# Tuning a nanobody against a baseplate J-like protein

The target was the baseplate protein J-like domain-containing protein from Hadesarchaea archaeon B3_Hades.

Target sequence: MIELYYRILKHDPEGRLVKDTGLIPSHSYVIQFLELIEGFFTQPVERAATDYLGVERAIYRGDRDIVLQGKVSAAVAYSINGIVVGTNAGETAEGNEDYSLDTQIEHSATGEAGKMNYQAVILTAPGVVGPNVDFDVARPFINETDATITVKEIGIQCLHGGVYRHLLLRDVVTAEDVLAGYTLTVVYTLRTTV

Starting nanobody, numbered sequentially rather than by an antibody scheme: QVQLVESGGGPVEAGGSLRLSCAASGRGVGKYNLAWFRQAPGKEREFLSVLFGLIGKTSIADSVKGRFTMSRDPAKITVYLQMNGLKPEDTAVYYCAASDRLGSRYYYLPEEYDDWGQGTQVTVSS

The predicted pose of the binder on its target:
């Protein structure tokens, strides 16, 4: 069984750890996750997944060869893919057909109100730890503003074909207040267990 | 500014073990990515391992996986590279490096690291 966990950490501006949730089970794969996985096991001529605007996009395939690419390796400032965070201003519950966060926090490196400095994604290779094989996706977010930003949702978006954003995961989380100058780090762990 | 001081190198016989230490100091160093590289004569610096300070996780290069292990002391100021089953091919200067980039896509590239120690020599005899 493929299990999913998230973990949220906070550090103060001096680099001191002030919160670590540990691994929290996630149950929040959305339909696009399985649609991309189906594409891996099959070679359909045409597959579609809903993008972050609610638009059906054919899964990229130039011919019979599928270029299955759910890119989550995002550079600094690239908030269109990788781990994303949001305020959930609409207070929406998780839904299997969610195609975006409710209210994504956008990127700014210069302290624009309500925005966070998206750092580069960290991807670790799958590794064996006892009975488990883990694959981690992690991302730090810096609050460069002078006000608290409250995070209430997290997720992963991928880039398909380099252009289309597809939500893979969304978790509505206990509100996390990220004070001015603090760093929030989100970790998703994909795990298989014997 | 981060200061890095490596220690623990020296001569060792093939099949032996060494533990290298890197003492890291500086403001905010607990958040930094700390890495081990090595450089054999005439070769480029080779990535060995990294510890991502924010999450406390490590990544290790495939070439040394199973023989080398990276860890951090609980006080977060010293990282270690445990090297087992050493071979003459492991002879190199071993460097500790630090990056204040909190995330990193290319953590295996030397260019990702701004601060470097002076290195410690490991010599593995046959």
């Amino acid at each position: 069984m493929i299990e999913l966990y998230y973990r949220i950490l906070k550090h103060d501006p001096e680099g001191r750890l002030v919160k670590d949730t540990g691994l929290i089970p996630s149950h929040s794969y959305v339909i696009q996750f399985l649609e991309l996985i189906e594409g891996f096991f099959t070679q359909p001529v045409e597959r579609a997944a809903t993008d972050y605007l609610g638009v059906e996009r054919a899964i990229y395939r130039g011919d019979r060869d599928i270029v299955l690419q759910g890119k989550v390796s995002a550079a600094v400032a690239y908030s269109i893919n990788g781990i994303v965070v949001g305020t959930n201003a609409g207070e929406t519950a998780e839904g299997n057909e969610d195609y975006s966060l409710d209210t994504q926090i956008e990127h700014s490196a210069t302290g624009e109100a309500g925005k966070m400095n998206y750092q580069a994604v960290i991807l670790t290779a799958p590794g064996v730890v006892g009975p488990n094989v883990d694959f981690d996706v992690a991302r730090p977010f810096i609050n460069e503003t002078d006000a608290t930003i409250t995070v209430k949702e997290i997720g992963i978006q991928c880039l398909h074909g380099g252009v289309y954003r597809h939500l893979l995961l969304r978790d509505v989380v206990t509100a996390e207040d990220v004070l001015a100058g603090y760093t929030l780090t989100v970790v998703y762990t994909l795990r298989t267990t014997v | 500014q981060v200061q890095l001081v490596e220690s623990g190198g020296g001569p060792v016989e093939a099949g032996g073990s060494l533990r290298l230490s890197c003492a890291a100091s500086g403001r905010g160093v607990g958040k930094y990515n700390l890495a081990w590289f090595r450089q054999a004569p005439g070769k480029e610096r080779e990535f060995l391992s990294v510890l991502f300070g924010l999450i406390g996780k490590t990544s290790i290069a495939d070439s040394v996986k199973g023989r080398f292990t990276m860890s951090r002391d609980p006080a977060k100021i010293t990282v270690y590279l445990q090297m087992n089953g050493l071979k003459p091919e492991d002879t190199a200067v071993y460097y500790c490096a630090a990056s204040d980039r909190l995330g990193s896509r290319y953590y295996y590239l030397p260019e990702e690291y701004d601060d470097w120690g002076q290195g410690t020599q490991v010599t593995v005899s046959s």

All structures and effects on binding here are a prediction model's informed guesses, and none was measured.

## 1. R27Y+G30P

Our model suggested that R27Y+G30P, both in the binder's CDR1, enhanced recognition of the target. Arg27 had formed a salt bridge with target Glu14, whereas Tyr27 lay against both Pro13 and Glu14. Pro30 settled onto target Gly15, which glycine had only brushed, and binder Lys31 gained a hydrogen bond to the target's Pro13 backbone. Rings may suit this target loop by covering more of its surface, though neither replacement was tested alone. This design became the reference, the basis for further replacements and comparisons.

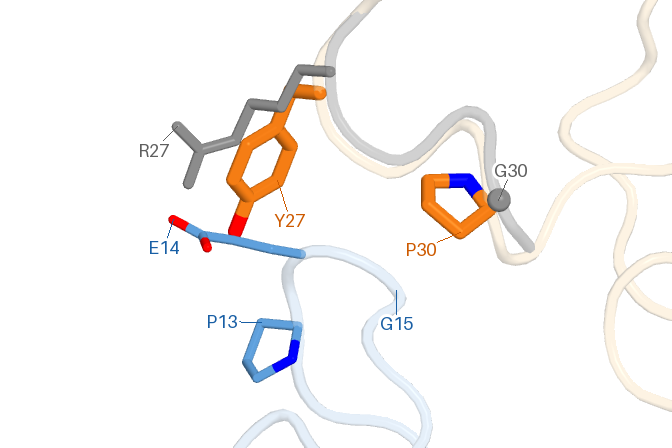
R27Y+G30P beside target Pro13, Glu14 and Gly15, with old side chains in gray, new ones in orange and target residues in blue. In every panel, a dashed line is a polar contact in that particular model; the text goes by what most predictions agree on, which may be fewer bonds.

## 2. I55F+L102Y

For I55F+L102Y, the prediction was a large impairment of binding. In CDR2, Phe55 kept isoleucine's backbone hydrogen bond to target Arg7 and its packing against Ala138 and Val187, and also reached Ile122. In CDR3, Tyr102 lost leucine's hold on target Pro140 and Ile142, only grazing Gln119 and Ile122. That nonpolar patch may accommodate leucine better than a hydroxyl-bearing ring. The reference stood.

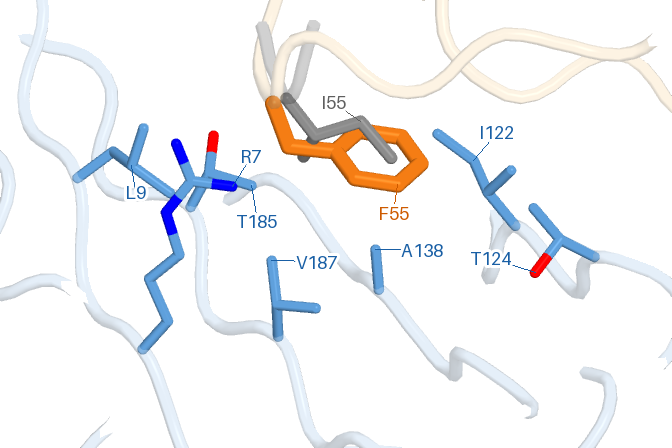
I55F among target residues including Arg7, Ile122, Ala138 and Val187.

## 3. P30Q+L54Q

The predicted outcome of P30Q+L54Q was a loss of affinity. Gln30 only skimmed target Gly15 and Arg16, and binder Tyr27 slipped off target Pro13. In CDR2, Leu54 had rested against target His11, Pro140 and Thr183; Gln54 stayed on Pro140 and hydrogen-bonded to His11 and Thr185. Burying an amide costs its bonds to water, so these new bonds may not have repaid the lost packing. Neither replacement was kept.

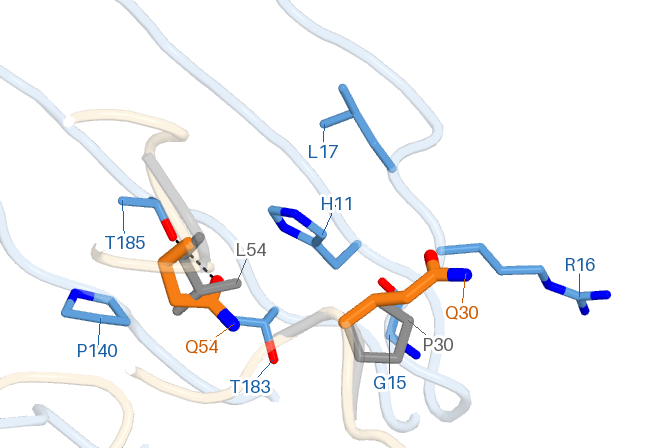
P30Q+L54Q with target His11, Gly15, Arg16, Pro140, Thr183 and Thr185.

## 4. G28Q+I55V

The G28Q+I55V mutant was expected to bind far less avidly than the reference and was dropped. Binder Gly28 had sat lightly against the target's Pro13 to Gly15 loop, while Ile55 covered target Ala138 and Val187. No reliable bound arrangement emerged, so contacts could not explain the loss.

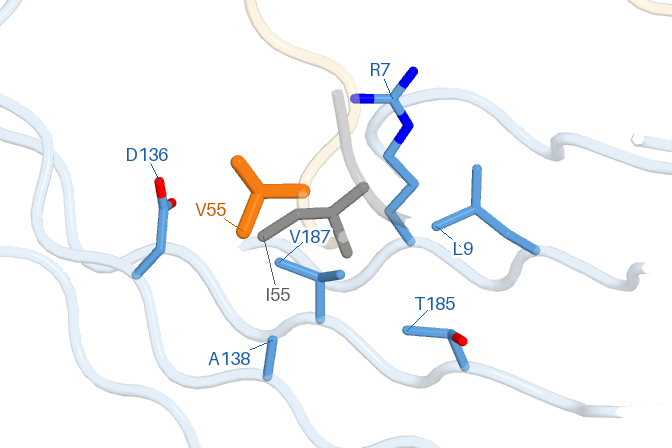
I55V with target residues including Arg7, Ala138 and Val187.

## 5. R105L

According to our model, R105L improved recognition of the target. In CDR3, Arg105 had leaned on target Ser73 and Ala75 while holding its positive charge near target Lys71. Leucine kept both packing contacts and added Ala74 and Val121. The benefit probably came from removing the repulsion and fitting a nonpolar side chain to a largely nonpolar patch. This design became the reference.

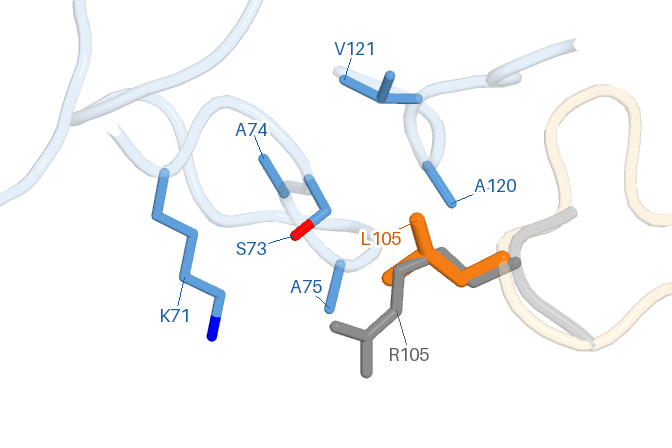
R105L beside target Lys71, Ser73, Ala74, Ala75 and Val121.

## 6. G28L+S104D

G28L+S104D was modelled as a probable large setback for binding. Leu28 lost glycine's light touch on target Pro13 and Glu14, and its CDR1 neighbours lost contacts with target His11, Pro13 and Glu14. In CDR3, Asp104 merely brushed target Ala120, Val121 and Ile122, as serine had, and none of these could balance its charge. The pair was discarded.

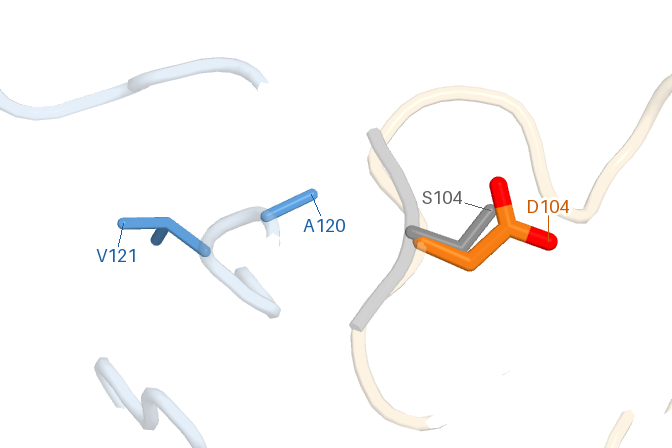
S104D near target Ala120 and Val121.

## 7. F52W+L105Y

For F52W+L105Y, the computed result was lower affinity. Trp52 in CDR2 met target Ile122 just as phenylalanine had. Tyr105 gave up leucine's packing against target Ser73, Ala74, Ala75 and Val121 for glancing contact with Ser73 and Ala120, and binder Lys31 left target His11. The larger side chains apparently bought no extra grip, and the reference stayed.

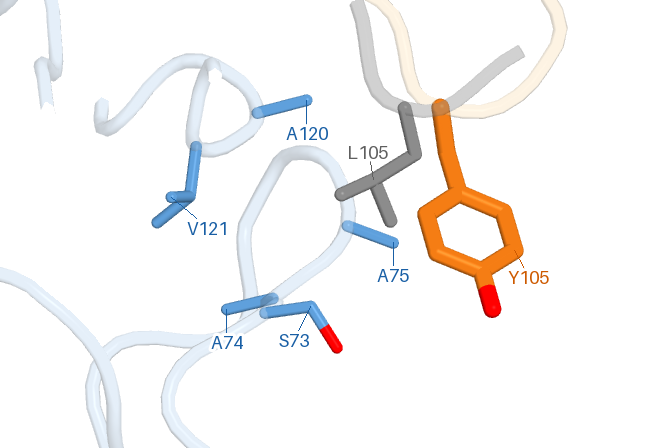
L105Y with target Ser73, Ala74, Ala75, Ala120 and Val121.

## 8. Y27W+F52Q

The Y27W+F52Q mutant was predicted to hold the target much more weakly than the reference and was set aside. It enlarged the ring that had covered target Pro13 and Glu14, and put a polar amide where binder Phe52 had met target Ile122. Either could have been costly, but the model could not place this binder with confidence.

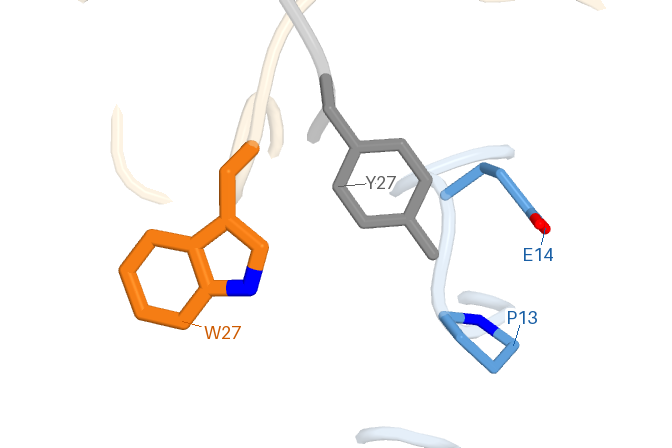
Y27W beside target Pro13 and Glu14.

## 9. P30S+G103D

Our model suggested that P30S+G103D severely hindered recognition. Binder Pro30 had rested on target Gly15, and Gly103 in CDR3 had lain just within reach of target Gln119, Ala120, Ile122 and Pro140. Aspartate may be hard to fit against that mostly nonpolar surface, but without a dependable complex this remained conjecture. The reference was unchanged.

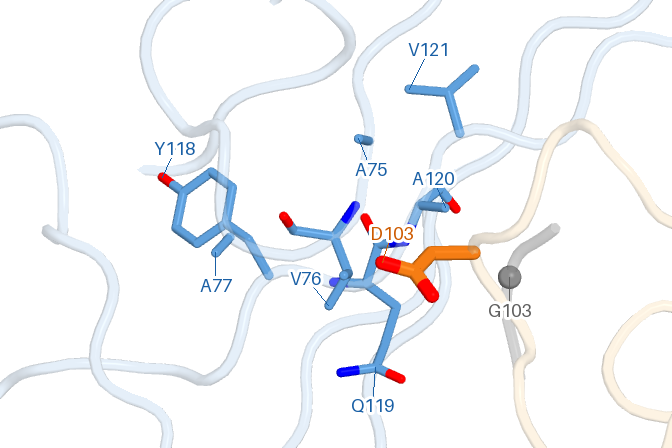
G103D, laid onto the earlier design's pose, near target residues including Gln119, Ala120 and Val121.

## 10. I55S+S104L

With I55S+S104L, the forecast was a major impairment of binding. Serine removed much of the hydrocarbon that had covered target Ala138 and Val187, while leucine added bulk where binder Ser104 had hardly met the target. The binder's placement was too uncertain to reveal new contacts, and neither replacement went forward.

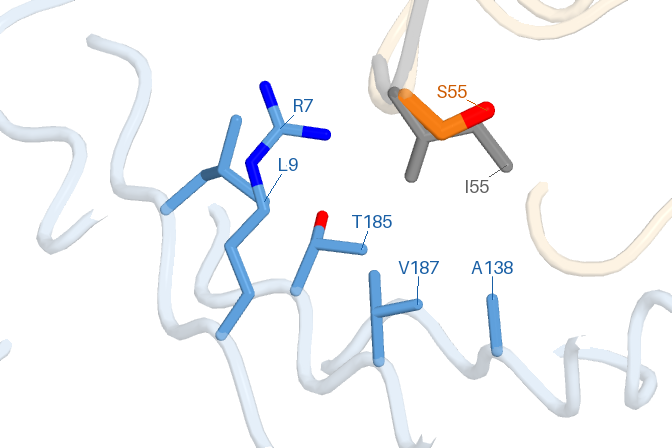
I55S, superimposed on the earlier design's pose, near target Arg7, Leu9, Ala138, Thr185 and Val187.

## 11. Y27R+L105Y

The predicted outcome of Y27R+L105Y was a large loss of affinity. Arg27 traded tyrosine's packing for the original salt bridge with target Glu14, while binder Pro30 and Lys31 came away from target Gly15 and His11, respectively. Of leucine's target partners, Tyr105 retained only Ser73. As in design 7, tyrosine seemed a poor match for that patch. The reference held.

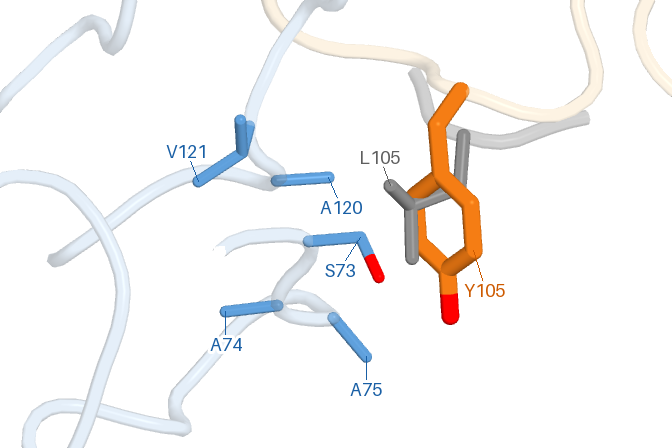
L105Y alongside target Ser73 to Ala75, Ala120 and Val121.

## 12. G28N+G103A

The G28N+G103A mutant was expected to bind much less tightly than the reference. Both glycines had made only faint contact. Asn28 now hydrogen-bonded to the target's Glu14 backbone, and Ala103 pressed against target Ala120, Ile122 and Pro140. However, binder Pro30 lost target Gly15, and binder Lys31 lost target His11 and Pro13. Disturbing CDR1 may have outweighed the added contacts. The pair was not kept.

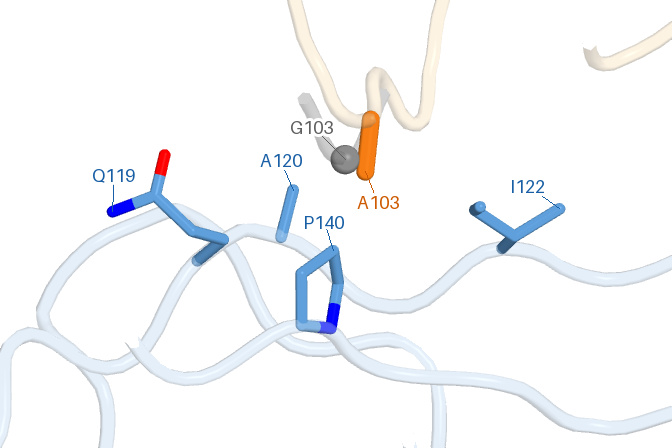
G103A among target Gln119, Ala120, Ile122 and Pro140.

## 13. Y27F+L105W

Our model indicated that Y27F+L105W weakened recognition. Phe27 covered target Pro13 and Glu14 as tyrosine had. Trp105 stayed against target Ser73, Ala74 and Ala75, exchanging leucine's packing against Val121 for a hydrogen bond to its backbone. Such similar contacts did not explain the decline. The reference remained.

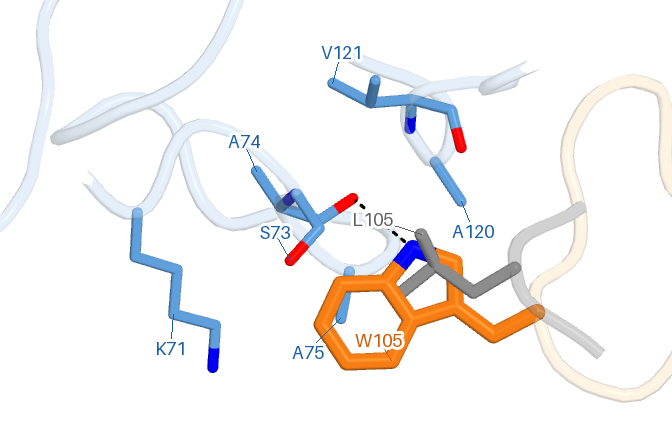
L105W with target Lys71, Ser73, Ala74, Ala75 and Val121.

## 14. K31G+L54M

K31G+L54M was modelled as a probable improvement in binding. Met54 kept leucine's contacts with target His11, Pro140 and Thr183 and extended to Thr185, perhaps because its flexible chain could follow the strand surface. Gly31 only brushed target Gly15, giving up lysine's packing there and on His11, along with its hydrogen bond to Pro13. Those contacts appeared dispensable here, although the two effects could not be separated. This design became the reference.

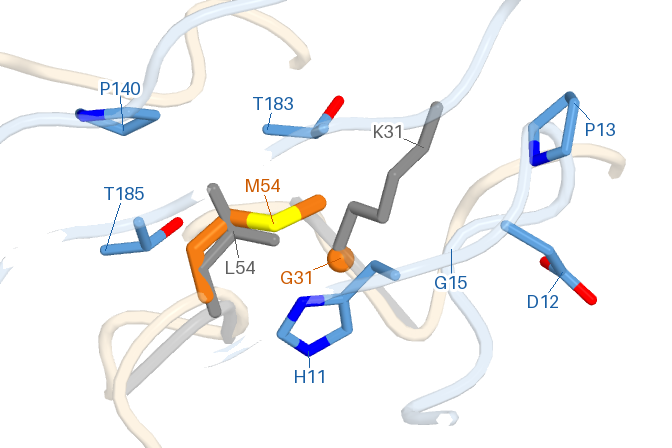
K31G+L54M with target His11, Pro13, Gly15, Pro140, Thr183 and Thr185.

## 15. S104Y

For S104Y, the computed result was a steep fall in affinity. Like serine, Tyr104 only skirted target Ala120, Val121 and Ile122. Elsewhere, binder Phe52 lost its contact with target Thr124, and binder Gly28 gained a backbone hydrogen bond with target Glu14. The ring found no packing of its own, but these small shifts hardly accounted for so large an effect. Serine was retained.

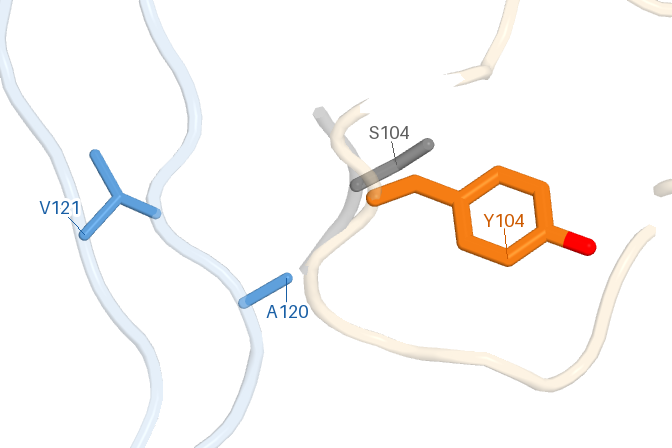
S104Y near target Ala120 and Val121.

## 16. G31T+G53S

The G31T+G53S mutant was predicted to bind far less avidly than the reference. Thr31 met target Gly15 more fully than glycine had, while Ser53 in CDR2 lost a faint contact with target His11. Binder Tyr27, Pro30 and Met54 came off target Glu14, Gly15 and Pro140, respectively, suggesting that both binder loops had shifted. Both glycines stayed.

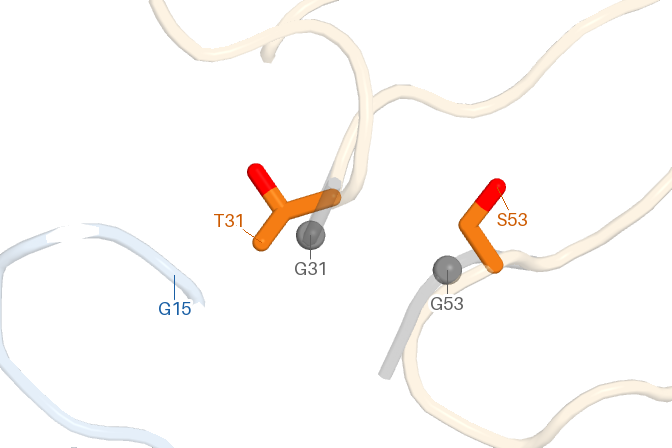
G31T+G53S with target Gly15.

## 17. G28P

Our model suggested that G28P greatly hindered recognition. Gly28 had grazed target Glu14 and Gly15, but proline found no lasting contact. Binder Tyr27 also lost target Glu14, and binder Met54 lost target Pro140. Since every design replacing Gly28 fared badly, CDR1 may need a backbone shape that glycine adopts most easily. The replacement was rejected.

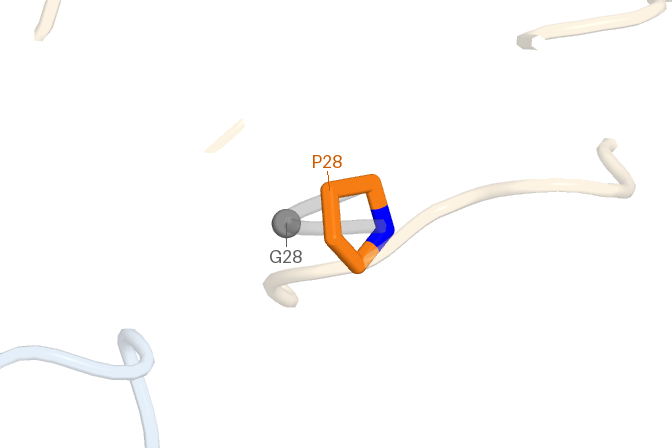
G28P, with the old binder laid onto the new pose and no target residue near enough to draw.

## What this target wants from a binder

Design 14 was the best overall, carrying R27Y+G30P+K31G+L54M+R105L. It was predicted to bind far better than the starting nanobody, through a confidently modelled interface.

Final sequence: QVQLVESGGGPVEAGGSLRLSCAASGYGVPGYNLAWFRQAPGKEREFLSVLFGMIGKTSIADSVKGRFTMSRDPAKITVYLQMNGLKPEDTAVYYCAASDRLGSLYYYLPEEYDDWGQGTQVTVSS

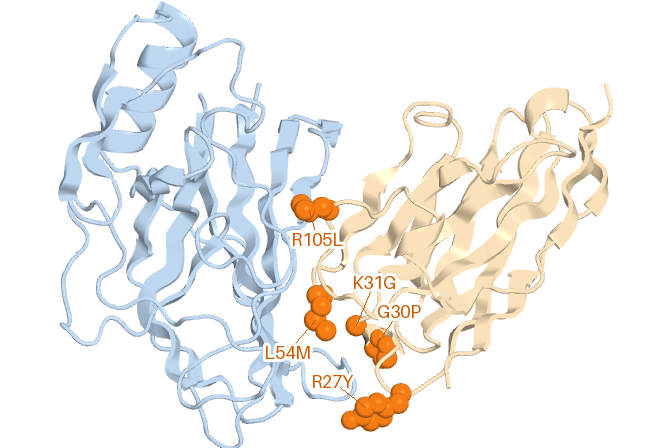
The whole final complex, with the target in pale blue, the binder in pale orange and side chains that differ from the start as orange spheres.

The predictions favored close, mostly nonpolar packing from all three binder loops. In CDR1, the rings of Tyr27 and Pro30 covered the target's Pro13 to Gly15 loop. In CDR2, aromatic Phe52 met target Ile122 and Thr124, flexible Met54 spanned target His11, Pro140, Thr183 and Thr185, and branched Ile55 covered target Ala138 and Val187 while its backbone bonded to Arg7. Binder Lys57 supplied a positive charge for target Asp136. In CDR3, leucine suited both position 102, against target Pro140 and Ile142, and position 105, against target Ser73 to Ala75 and Val121.

Single replacements argued against binder Arg105 near target Lys71, and against proline at binder position 28 or tyrosine at 104. Less directly, paired replacements favored keeping binder Phe52, Gly53, Ile55 and Gly103, and avoiding aromatic rings at 102 and 105. Overall, the predictions favored leaving small residues at the margins of contact, where extra bulk often came with lost packing elsewhere.